# Editing a nanobody against an AsnC family regulator

The starting design is a 115-residue nanobody modelled against a patch of helix, strand and loop on its target, an AsnC family transcriptional regulator from Nitrososphaerota. All structures and binding outcomes here are computed, and none has been measured.

Target sequence: MPKAYILINTEPDVEEEFIEEVNKLDGIVEVASVYGRYDFVVIVKSDTMEKVKDIITWKIRRIRSVKSTITLIGV

Starting binder: QVQLQESGGGLVQAGGSLRLSCAASGSDVSLYPVTWYRQAPGKQREWVATMNPSGNKQYASSVEGRFTLSRDNAKNTVYLQMNSLKPEDTAVYYCNLRDYDRSYWGQGTQVTVSS

Here is the predicted structure of the unmutated complex.
Amino acid sequence: MPKAYILINTEPDVEEEFIEEVNKLDGIVEVASVYGRYDFVVIVKSDTMEKVKDIITWKIRRIRSVKSTITLIGV
Amino acid sequence: QVQLQESGGGLVQAGGSLRLSCAASGSDVSLYPVTWYRQAPGKQREWVATMNPSGNKQYASSVEGRFTLSRDNAKNTVYLQMNSLKPEDTAVYYCNLRDYDRSYWGQGTQVTVSS
């Protein structure tokens, strides 16, 4: 199945809002809290890469607490 | 067919403890996120905690430090250990397993915390 790894930074003090919102989304198969340059790594899987990209573009990036993202496509 | 069964709820005095269980069949709790939600009468369902496949865990700020997730893969079960319970923790607790395209819910278990 197509998948992607999304590296995410959130605004300060709103990590809980991000976790709550992302947990509502179809296709999210892992949310990892991490240390370092990013706050979270999210793994997205779906039936097609088009659906994977749609989840990232229209769902994850639209969460208000998201400050920045980097997407790594699985190949 | 995926089925989830919550158990371990009950009546407890404030400051007490309960352990909730979410036992799954038809799916594997180690492969998908398992999330606890709760719903008090007249309120919206509230996210409580999530166990991710890697073992990474997140907790709502209202329960962090008091509630602890664990998983027993051999029993295909996720646990929520609830300590230092408060009256505001009173709710029906639901577990949810979300694979990549479907969400599965249990029937819920009642937790009632008296003062």
């Amino acid at each position: 199945m197509p998948k992607a790894y999304i590296l995410i930074n959130t605004e300060p003090d709103v990590e809980e809002e991000f976790i709550e919102e992302v947990n509502k989304l179809d296709g999210i198969v892992e949310v990892a809290s991490v240390y370092g340059r990013y706050d979270f790594v999210v793994i997205v899987k779906s039936d097609t890469m088009e659906k994977v990209k749609d989840i990232i573009t229209w769902k994850i990036r639209r969460i208000r607490s998201v400050k920045s993202t980097i997407t790594l496509i699985g190949v | 067919q995926v089925q989830l069964q919550e158990s371990g709820g009950g009546l407890v005095q404030a400051g007490g403890s309960l352990r909730l269980s979410c036992a799954a069949s038809g799916s594997d709790v180690s492969l998908y996120p398992v999330t606890w939600y709760r719903q008090a009468p007249g309120k919206q369902r509230e996210w409580v905690a999530t166990m991710n496949p890697s073992g990474n865990k997140q907790y709502a700020s209202s329960v962090e430090g008091r509630f602890t997730l664990s998983r027993d893969n051999a029993k295909n079960t996720v646990y929520l250990q609830m300590n230092s319970l408060k009256p505001e923790d009173t709710a029906v607790y639901y577990c949810n397993l979300r694979d990549y395209d479907r969400s599965y819910w249990g029937q819920g278990t009642q937790v009632t915390v008296s003062s």

Residues are numbered sequentially along each chain, not by an antibody scheme.

The binder's framework residues Trp47 and Ser61 meet the target helix around Glu16. In CDR2, Thr50 hydrogen-bonds to target Asn23, while Asn52, Ser54, Asn56 and Gln58 line the target strand from Glu30 to Ser33. Pro33 of CDR1 rests on target Val29, and Arg98 and Tyr100 of CDR3 reach the target loop from Leu25 to Gly27. This is the first working design, and each step is compared with the working design of the moment.

## Step 1: Q58F + Y100F

Q: What happens when two polar side chains become phenylalanine?

A: Q58F + Y100F makes predicted binding much weaker. Binder Gln58 lies against target Ile19 and hydrogen-bonds to Ser33 and the Val31 backbone, while binder Tyr100 leans on target Met1 and Lys45. The variant has no reliable pose, but phenylalanine cannot supply glutamine's side-chain hydrogen bonds, a plausible cost.

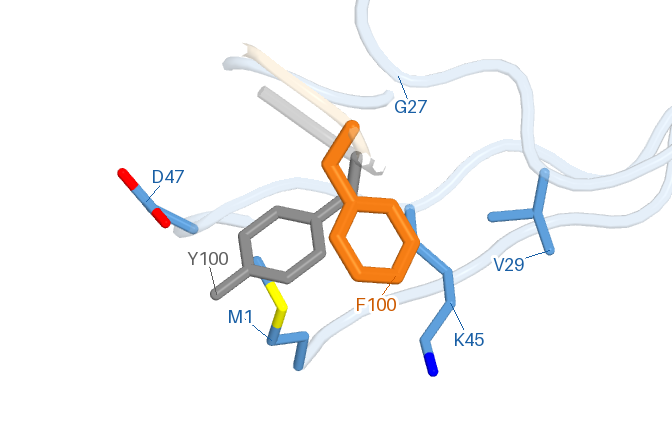
Y100F near target Met1, Gly27 and Lys45, with the old side chain gray, the new one orange and target residues blue. Throughout, dashed lines are the polar contacts of just the one model drawn; the text follows the consensus of the predictions, so the two can differ.

## Step 2: P53A + K57T

Q: Does it matter if two peripheral CDR2 residues shrink?

A: P53A + K57T is a poorer predicted binder. Binder Pro53 only grazes target Val29 and Glu30, and binder Lys57 has no lasting partner. The variant cannot be placed with confidence, and these sparse contacts do not explain the decline.

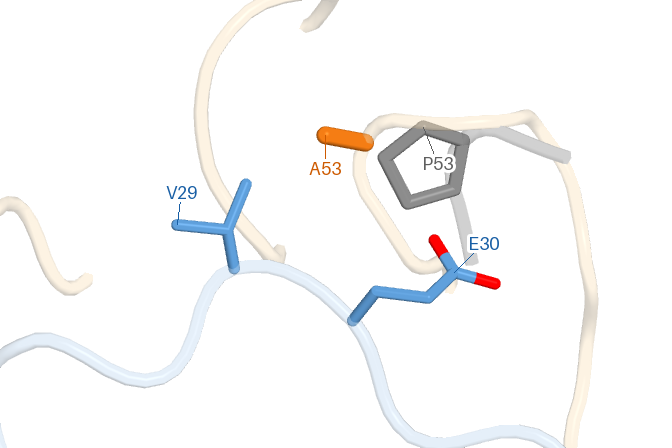
P53A beside target Val29 and Glu30.

## Step 3: P53H + R98Q

Q: How do histidine at 53 and glutamine at 98 fare?

A: P53H + R98Q is expected to hurt badly. Binder Arg98 lies along target Asn23 and Leu25 and hydrogen-bonds to their backbones. Glutamine is shorter and neutral, so it may miss this helix end, although the variant's placement is uncertain.

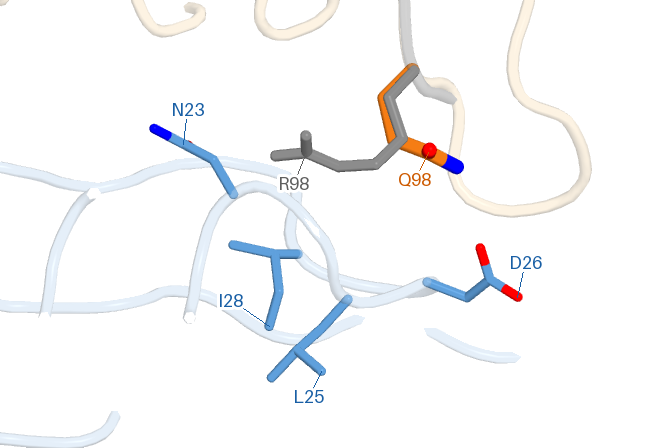
R98Q laid onto the earlier design's pose, near target Asn23, Leu25 and Asp26.

## Step 4: P53V + Y100F

Q: What if phenylalanine at 100 comes with valine at 53?

A: Predicted binding is weaker with P53V + Y100F, and no clear pose emerges. Binder Tyr100 bonds to target Gly27 backbone to backbone, which phenylalanine could also do. The lost hydroxyl or the lost rigidity of binder Pro53 might matter, but the contacts do not settle it.

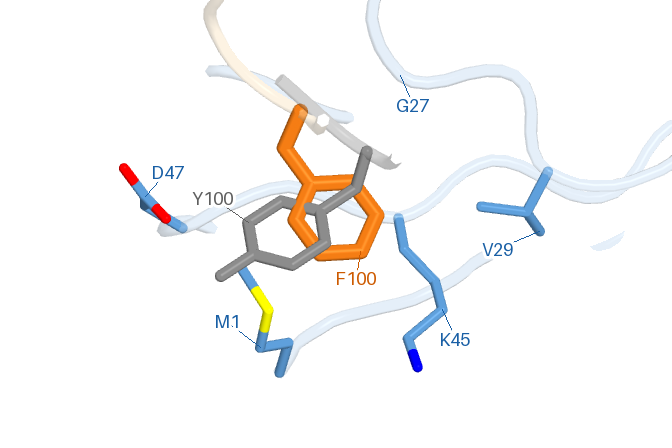
Y100F among target Met1, Gly27, Lys45 and Asp47.

## Step 5: P53R + R98H

Q: Suppose arginine appears at 53 and gives way to histidine at 98?

A: P53R + R98H is a far poorer predicted binder, without a dependable pose. Histidine probably lacks the reach that lets binder Arg98 bond to the target backbone at Asn23 and Leu25. The new arginine may carry its own cost.

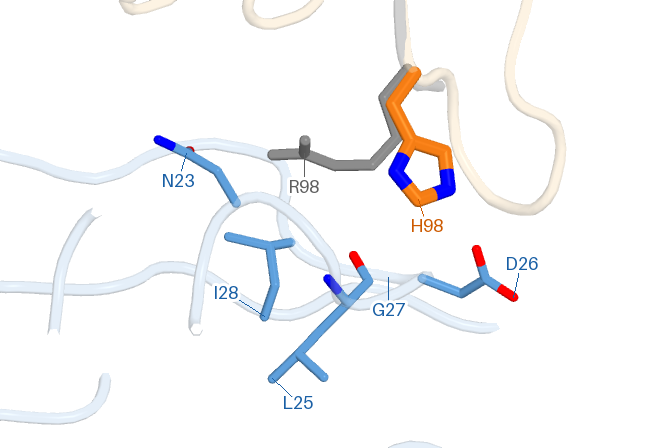
R98H overlaid on the earlier design's pose, with target Asn23, Leu25 and Asp26.

## Step 6: P33F + N56E

Q: What do an aromatic ring at 33 and an acid at 56 bring?

A: P33F + N56E greatly weakens predicted binding. Binder Pro33 touches target Val29, and binder Asn56 sits against target Ala32 while bonding to the Ser33 backbone. The new arrangement is unresolved, but glutamate could be repelled by nearby target Glu30.

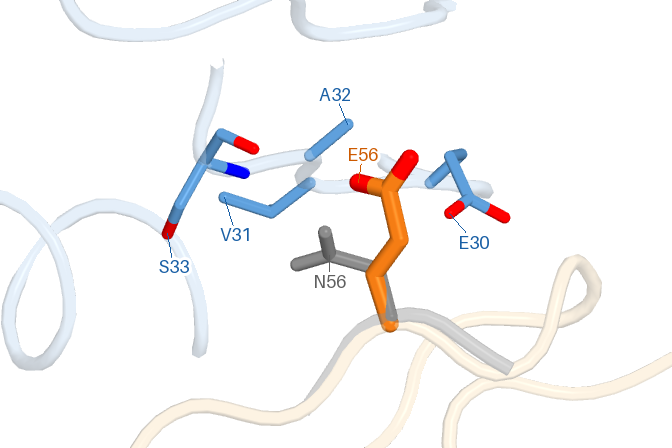
N56E placed on the earlier design's pose, along target Glu30 to Ser33.

## Step 7: T50N + N52M

Q: How does CDR2 respond to asparagine at 50 and methionine at 52?

A: T50N + N52M is expected to hurt. Binder Thr50 hydrogen-bonds to target Asn23, and binder Asn52 to the backbone of target Val31. Methionine has no amide to offer that strand, a possible reason, though the new contacts are unknown.

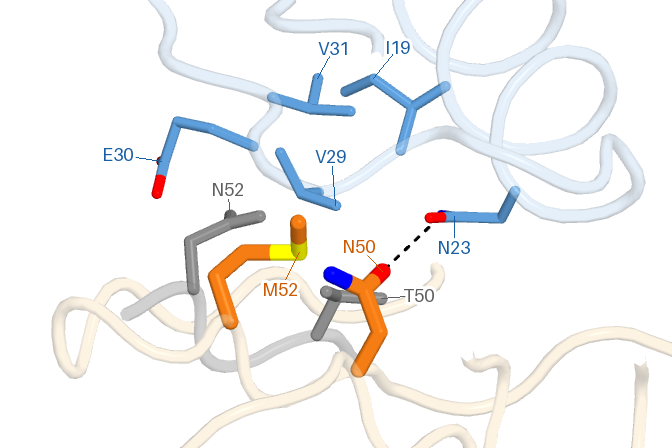
T50N + N52M near target Asn23, Glu30 and Val31.

## Step 8: N52D + Y100F

Q: What follows from aspartate at 52, paired with phenylalanine at 100?

A: With N52D + Y100F, predicted binding is much weaker and the pose is in doubt. Aspartate keeps the shape of binder Asn52 but loses its side-chain hydrogen-bond donor. It would also put negative charge against target Glu30, which may be why this pair fares worse than step 4.

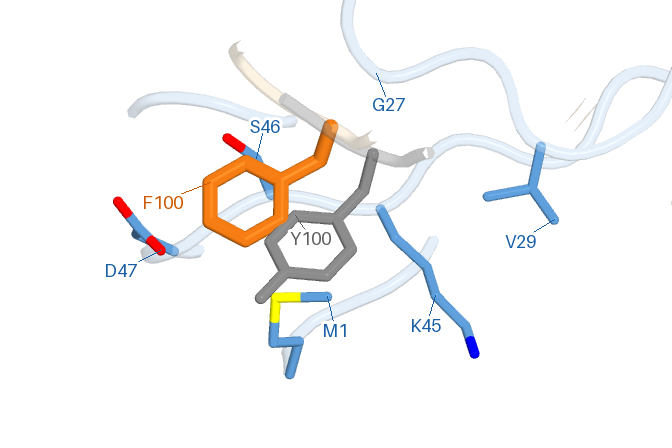
Y100F with target Met1, Gly27 and Lys45 to Asp47.

## Step 9: P33Y + N56S

Q: How about tyrosine at 33 and serine at 56?

A: P33Y + N56S gives a much poorer predicted binder that finds no convincing position. Tyrosine may fit awkwardly where binder Pro33 meets target Val29, and serine may be too short to reach the backbone of target Ser33.

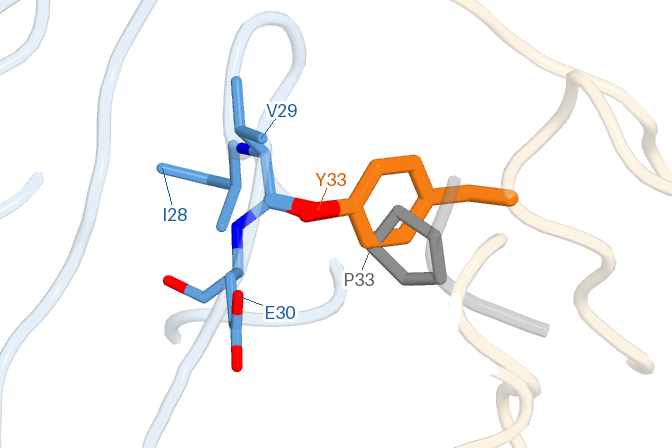
P33Y beside target Ile28, Val29 and Glu30.

## Step 10: Q58I + R98S

Q: What is the effect of isoleucine at 58 and serine at 98?

A: Q58I + R98S is expected to hurt severely. Binder Gln58 and Arg98 both hydrogen-bond to target backbone, at the strand and the helix end respectively. A nonpolar residue and a very short one probably release both holds, though there is no firm pose to confirm it.

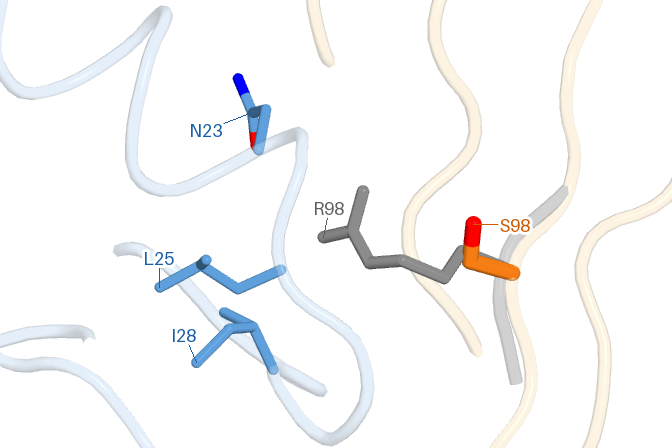
R98S superimposed on the earlier design's pose, near target Asn23, Leu25 and Ile28.

## Step 11: P33M + N52M

Q: What does methionine do at both 33 and 52?

A: Predicted binding is far weaker for P33M + N52M, whose placement is unreliable. As in step 7, the bond from binder Asn52 to target Val31 is presumably lost. Replacing the rigid binder Pro33 may add to the damage.

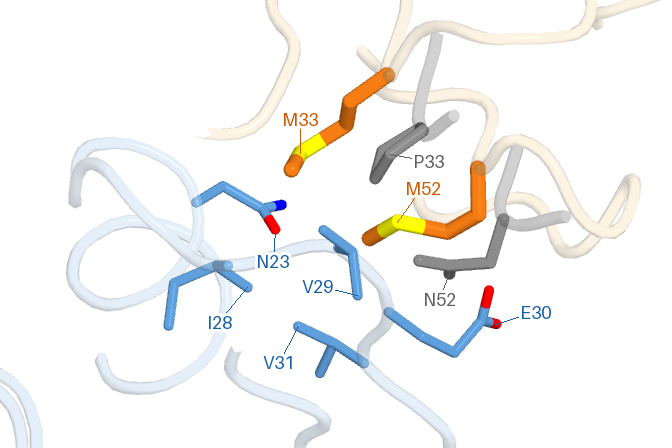
P33M + N52M facing target Asn23 and Ile28 to Val31.

## Step 12: P33R + P53A

Q: What happens when two prolines become arginine and alanine?

A: P33R + P53A makes predicted binding stronger and becomes the working design. Where proline touched target Val29, binder Arg33 hydrogen-bonds to target Asn23 and lies against Ile28. Binder Ala53 only brushes target Glu30. Elsewhere, binder Tyr100 settles against target Gly27, and binder Ser54 loses its backbone bond to target Glu30.

Arginine's long stem and polar tip seem suited to this mixed surface, though neither edit is tested alone.

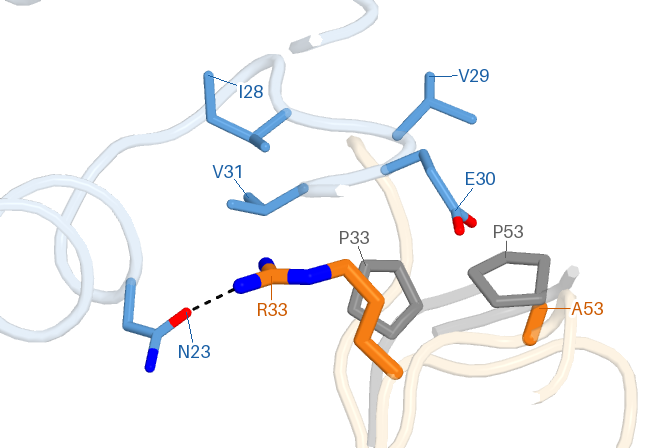
P33R + P53A with target Asn23, Ile28, Val29 and Glu30.

## Step 13: D28I + D99N

Q: Does replacing two aspartates with little target contact change anything?

A: D28I + D99N is a better predicted binder and is carried forward. Binder Asp99 only skims target Ile28, whereas the new Asn99 bonds backbone to backbone with target Gly27. Binder position 28 has no steady contact before or after.

Binder Arg33 adds contact with target Val29, and binder Ser54 regains its backbone bond to target Glu30. Binder Asn56 lets go of target Ala32 and Ser33, and binder Gln58 also loses its bond to that serine. Shedding negative charge may suit this acidic site.

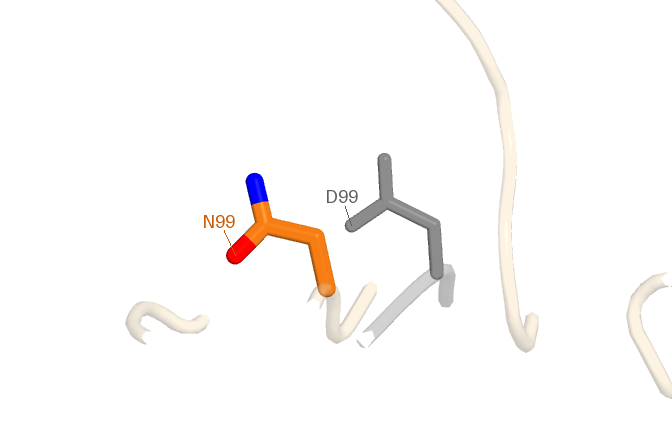
D99N, with no target residue close enough to be drawn.

## Step 14: R33L + N99A

Q: How do nonpolar residues fare at 33 and 99?

A: R33L + N99A sharply weakens predicted binding and leaves no trustworthy pose. Leucine might still touch target Ile28 and Val29, but it cannot replace the hydrogen bond from binder Arg33 to target Asn23. Alanine could in principle keep the backbone bond to target Gly27, so its role is unclear.

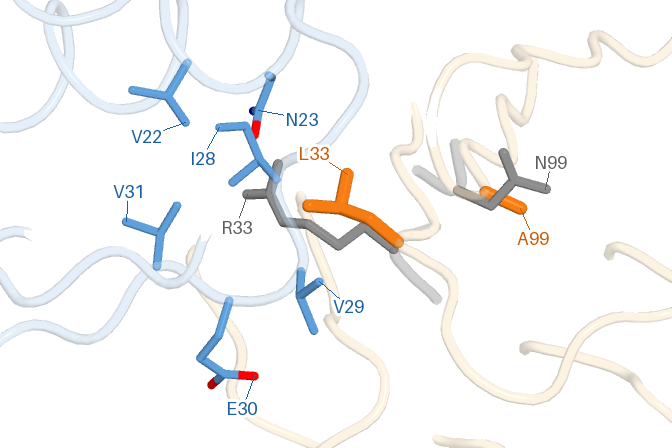
R33L + N99A laid onto the earlier design's pose, near target Asn23, Ile28 and Val29.

## Step 15: R33K + R98N

Q: What if two interface arginines become lysine and asparagine?

A: R33K + R98N is a much poorer predicted binder, with an unsettled pose. In the working design, binder Arg98 bonds to the backbones of target Asn23 and Lys24 and forms a salt bridge with Asp26, which neutral asparagine cannot do. Lysine at 33 keeps the charge but lacks arginine's broad hydrogen-bonding tip.

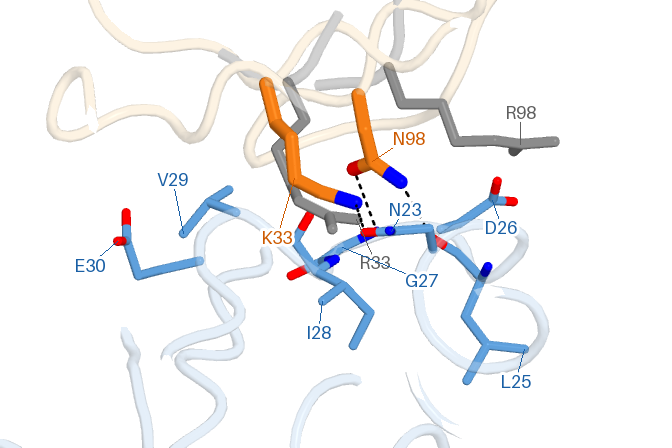
R33K + R98N around target Asn23, Asp26 and Ile28.

## Step 16: R102A + S103G

Q: What comes of trimming two side chains late in CDR3?

A: R102A + S103G is expected to help, and both edits join the working design. Binder Arg102 and Ser103 hardly reach target Asp26, but their replacements each hydrogen-bond to it through their backbones. Smaller residues may let the loop approach more closely.

Binder Arg98 now also presses on target Asp26 and loses its bond to Asn23. Binder Tyr100 trades its backbone bond with target Gly27 for one with Ser46.

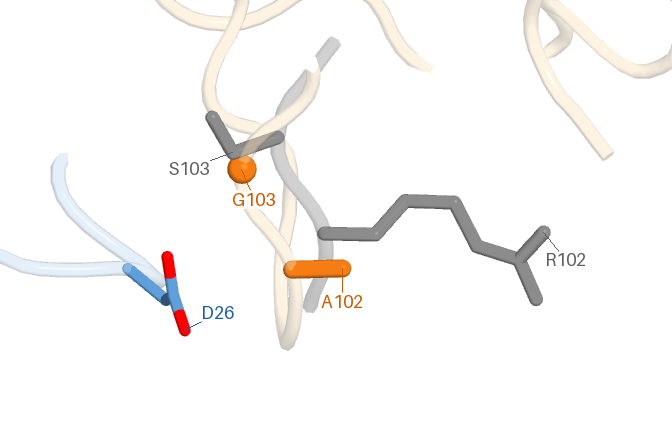
R102A + S103G beside target Asp26.

## Step 17: R33K + Y100H

Q: How does lysine at 33 do alongside histidine at 100?

A: Predicted binding is much weaker with R33K + Y100H, and the new contacts cannot be assigned. Binder Arg33 bonds to target Asn23 and spans Ile28, Val29 and Val31, while binder Tyr100 covers target Met1 and Asp47. A second loss involving lysine suggests that charge alone is insufficient at 33, but the smaller ring at 100 could also be responsible.

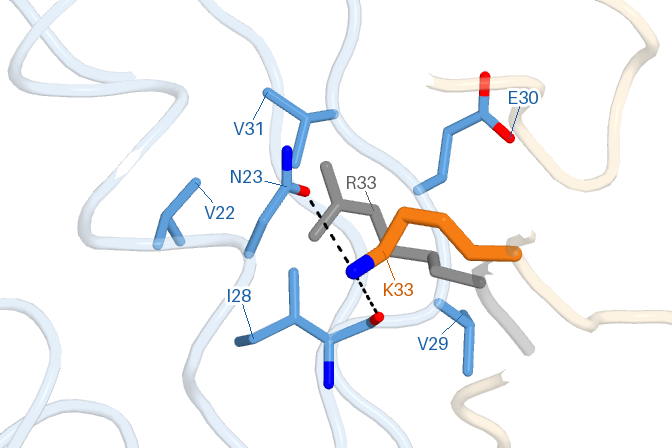
R33K near target Asn23, Ile28, Val29 and Val31.

## Step 18: A53F + Q58F

Q: What do two phenylalanines do in CDR2?

A: A53F + Q58F is expected to hurt greatly and yields no secure pose. Binder Ala53 now nestles against target Val29 with a bond between their backbones, so a large ring may crowd it. As in step 1, replacing binder Gln58 probably sacrifices its bond to target Val31.

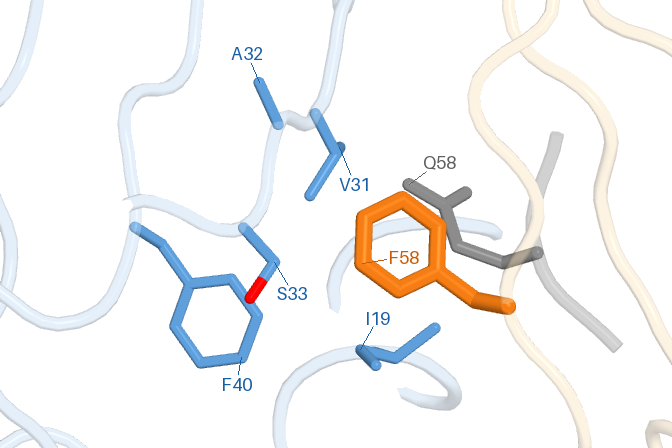
Q58F among target Ile19, Val31, Ser33 and Phe40.

## Step 19: S54F + Y59S

Q: Suppose position 54 gains a ring while 59 loses one?

A: S54F + Y59S is a far poorer predicted binder of uncertain placement. Binder Ser54 holds target Glu30 through both backbone and hydroxyl, and phenylalanine has no hydroxyl. Binder Tyr59 scarcely meets target Glu16, though it might support the nanobody's own fold.

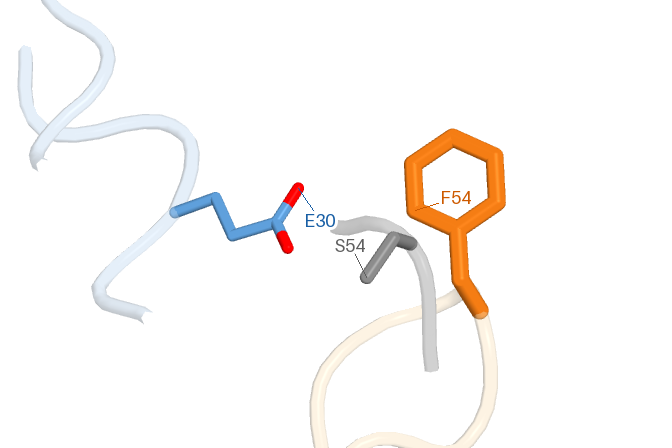
S54F next to target Glu30.

## The resulting design

The best design overall comes from step 16 and carries D28I + P33R + P53A + D99N + R102A + S103G. Its predicted binding is much stronger than the starting design's, and its interface is modelled with confidence.

Final binder: QVQLQESGGGLVQAGGSLRLSCAASGSIVSLYRVTWYRQAPGKQREWVATMNASGNKQYASSVEGRFTLSRDNAKNTVYLQMNSLKPEDTAVYYCNLRNYDAGYWGQGTQVTVSS

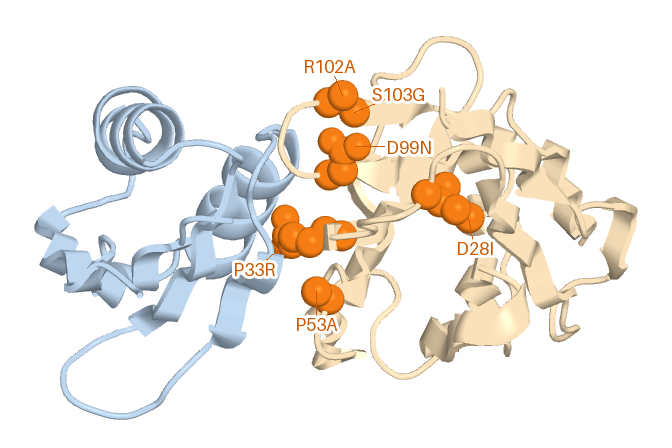
The whole final complex, with the target pale blue, the binder pale orange and side chains that differ from the start as orange spheres.

## What this target wants from a binder

At the target's helix end and adjoining loop, the predictions favor arginine at binder positions 33 and 98. The first links target Asn23 with the nonpolar Ile28, Val29 and Val31, and the second pairs with target Asp26. They also favor small binder residues at 102 and 103, whose backbones meet that same aspartate, and neutral ones at 28 and 99.

Along the target strand, the favored binder keeps hydrogen-bonding side chains at Asn52, Ser54, Asn56 and Gln58, with a compact Ala53. Binder Trp47, Thr50 and Ser61 hold the target helix. Binder Tyr32 and Tyr100 add aromatic contact around target Lys45, Met1 and Asp47.

The predictions disfavor replacing either key arginine, putting nonpolar groups in place of CDR2's hydrogen-bonding side chains, and adding acids near target Glu30. Because the edits all come in pairs, each single-position preference remains an inference.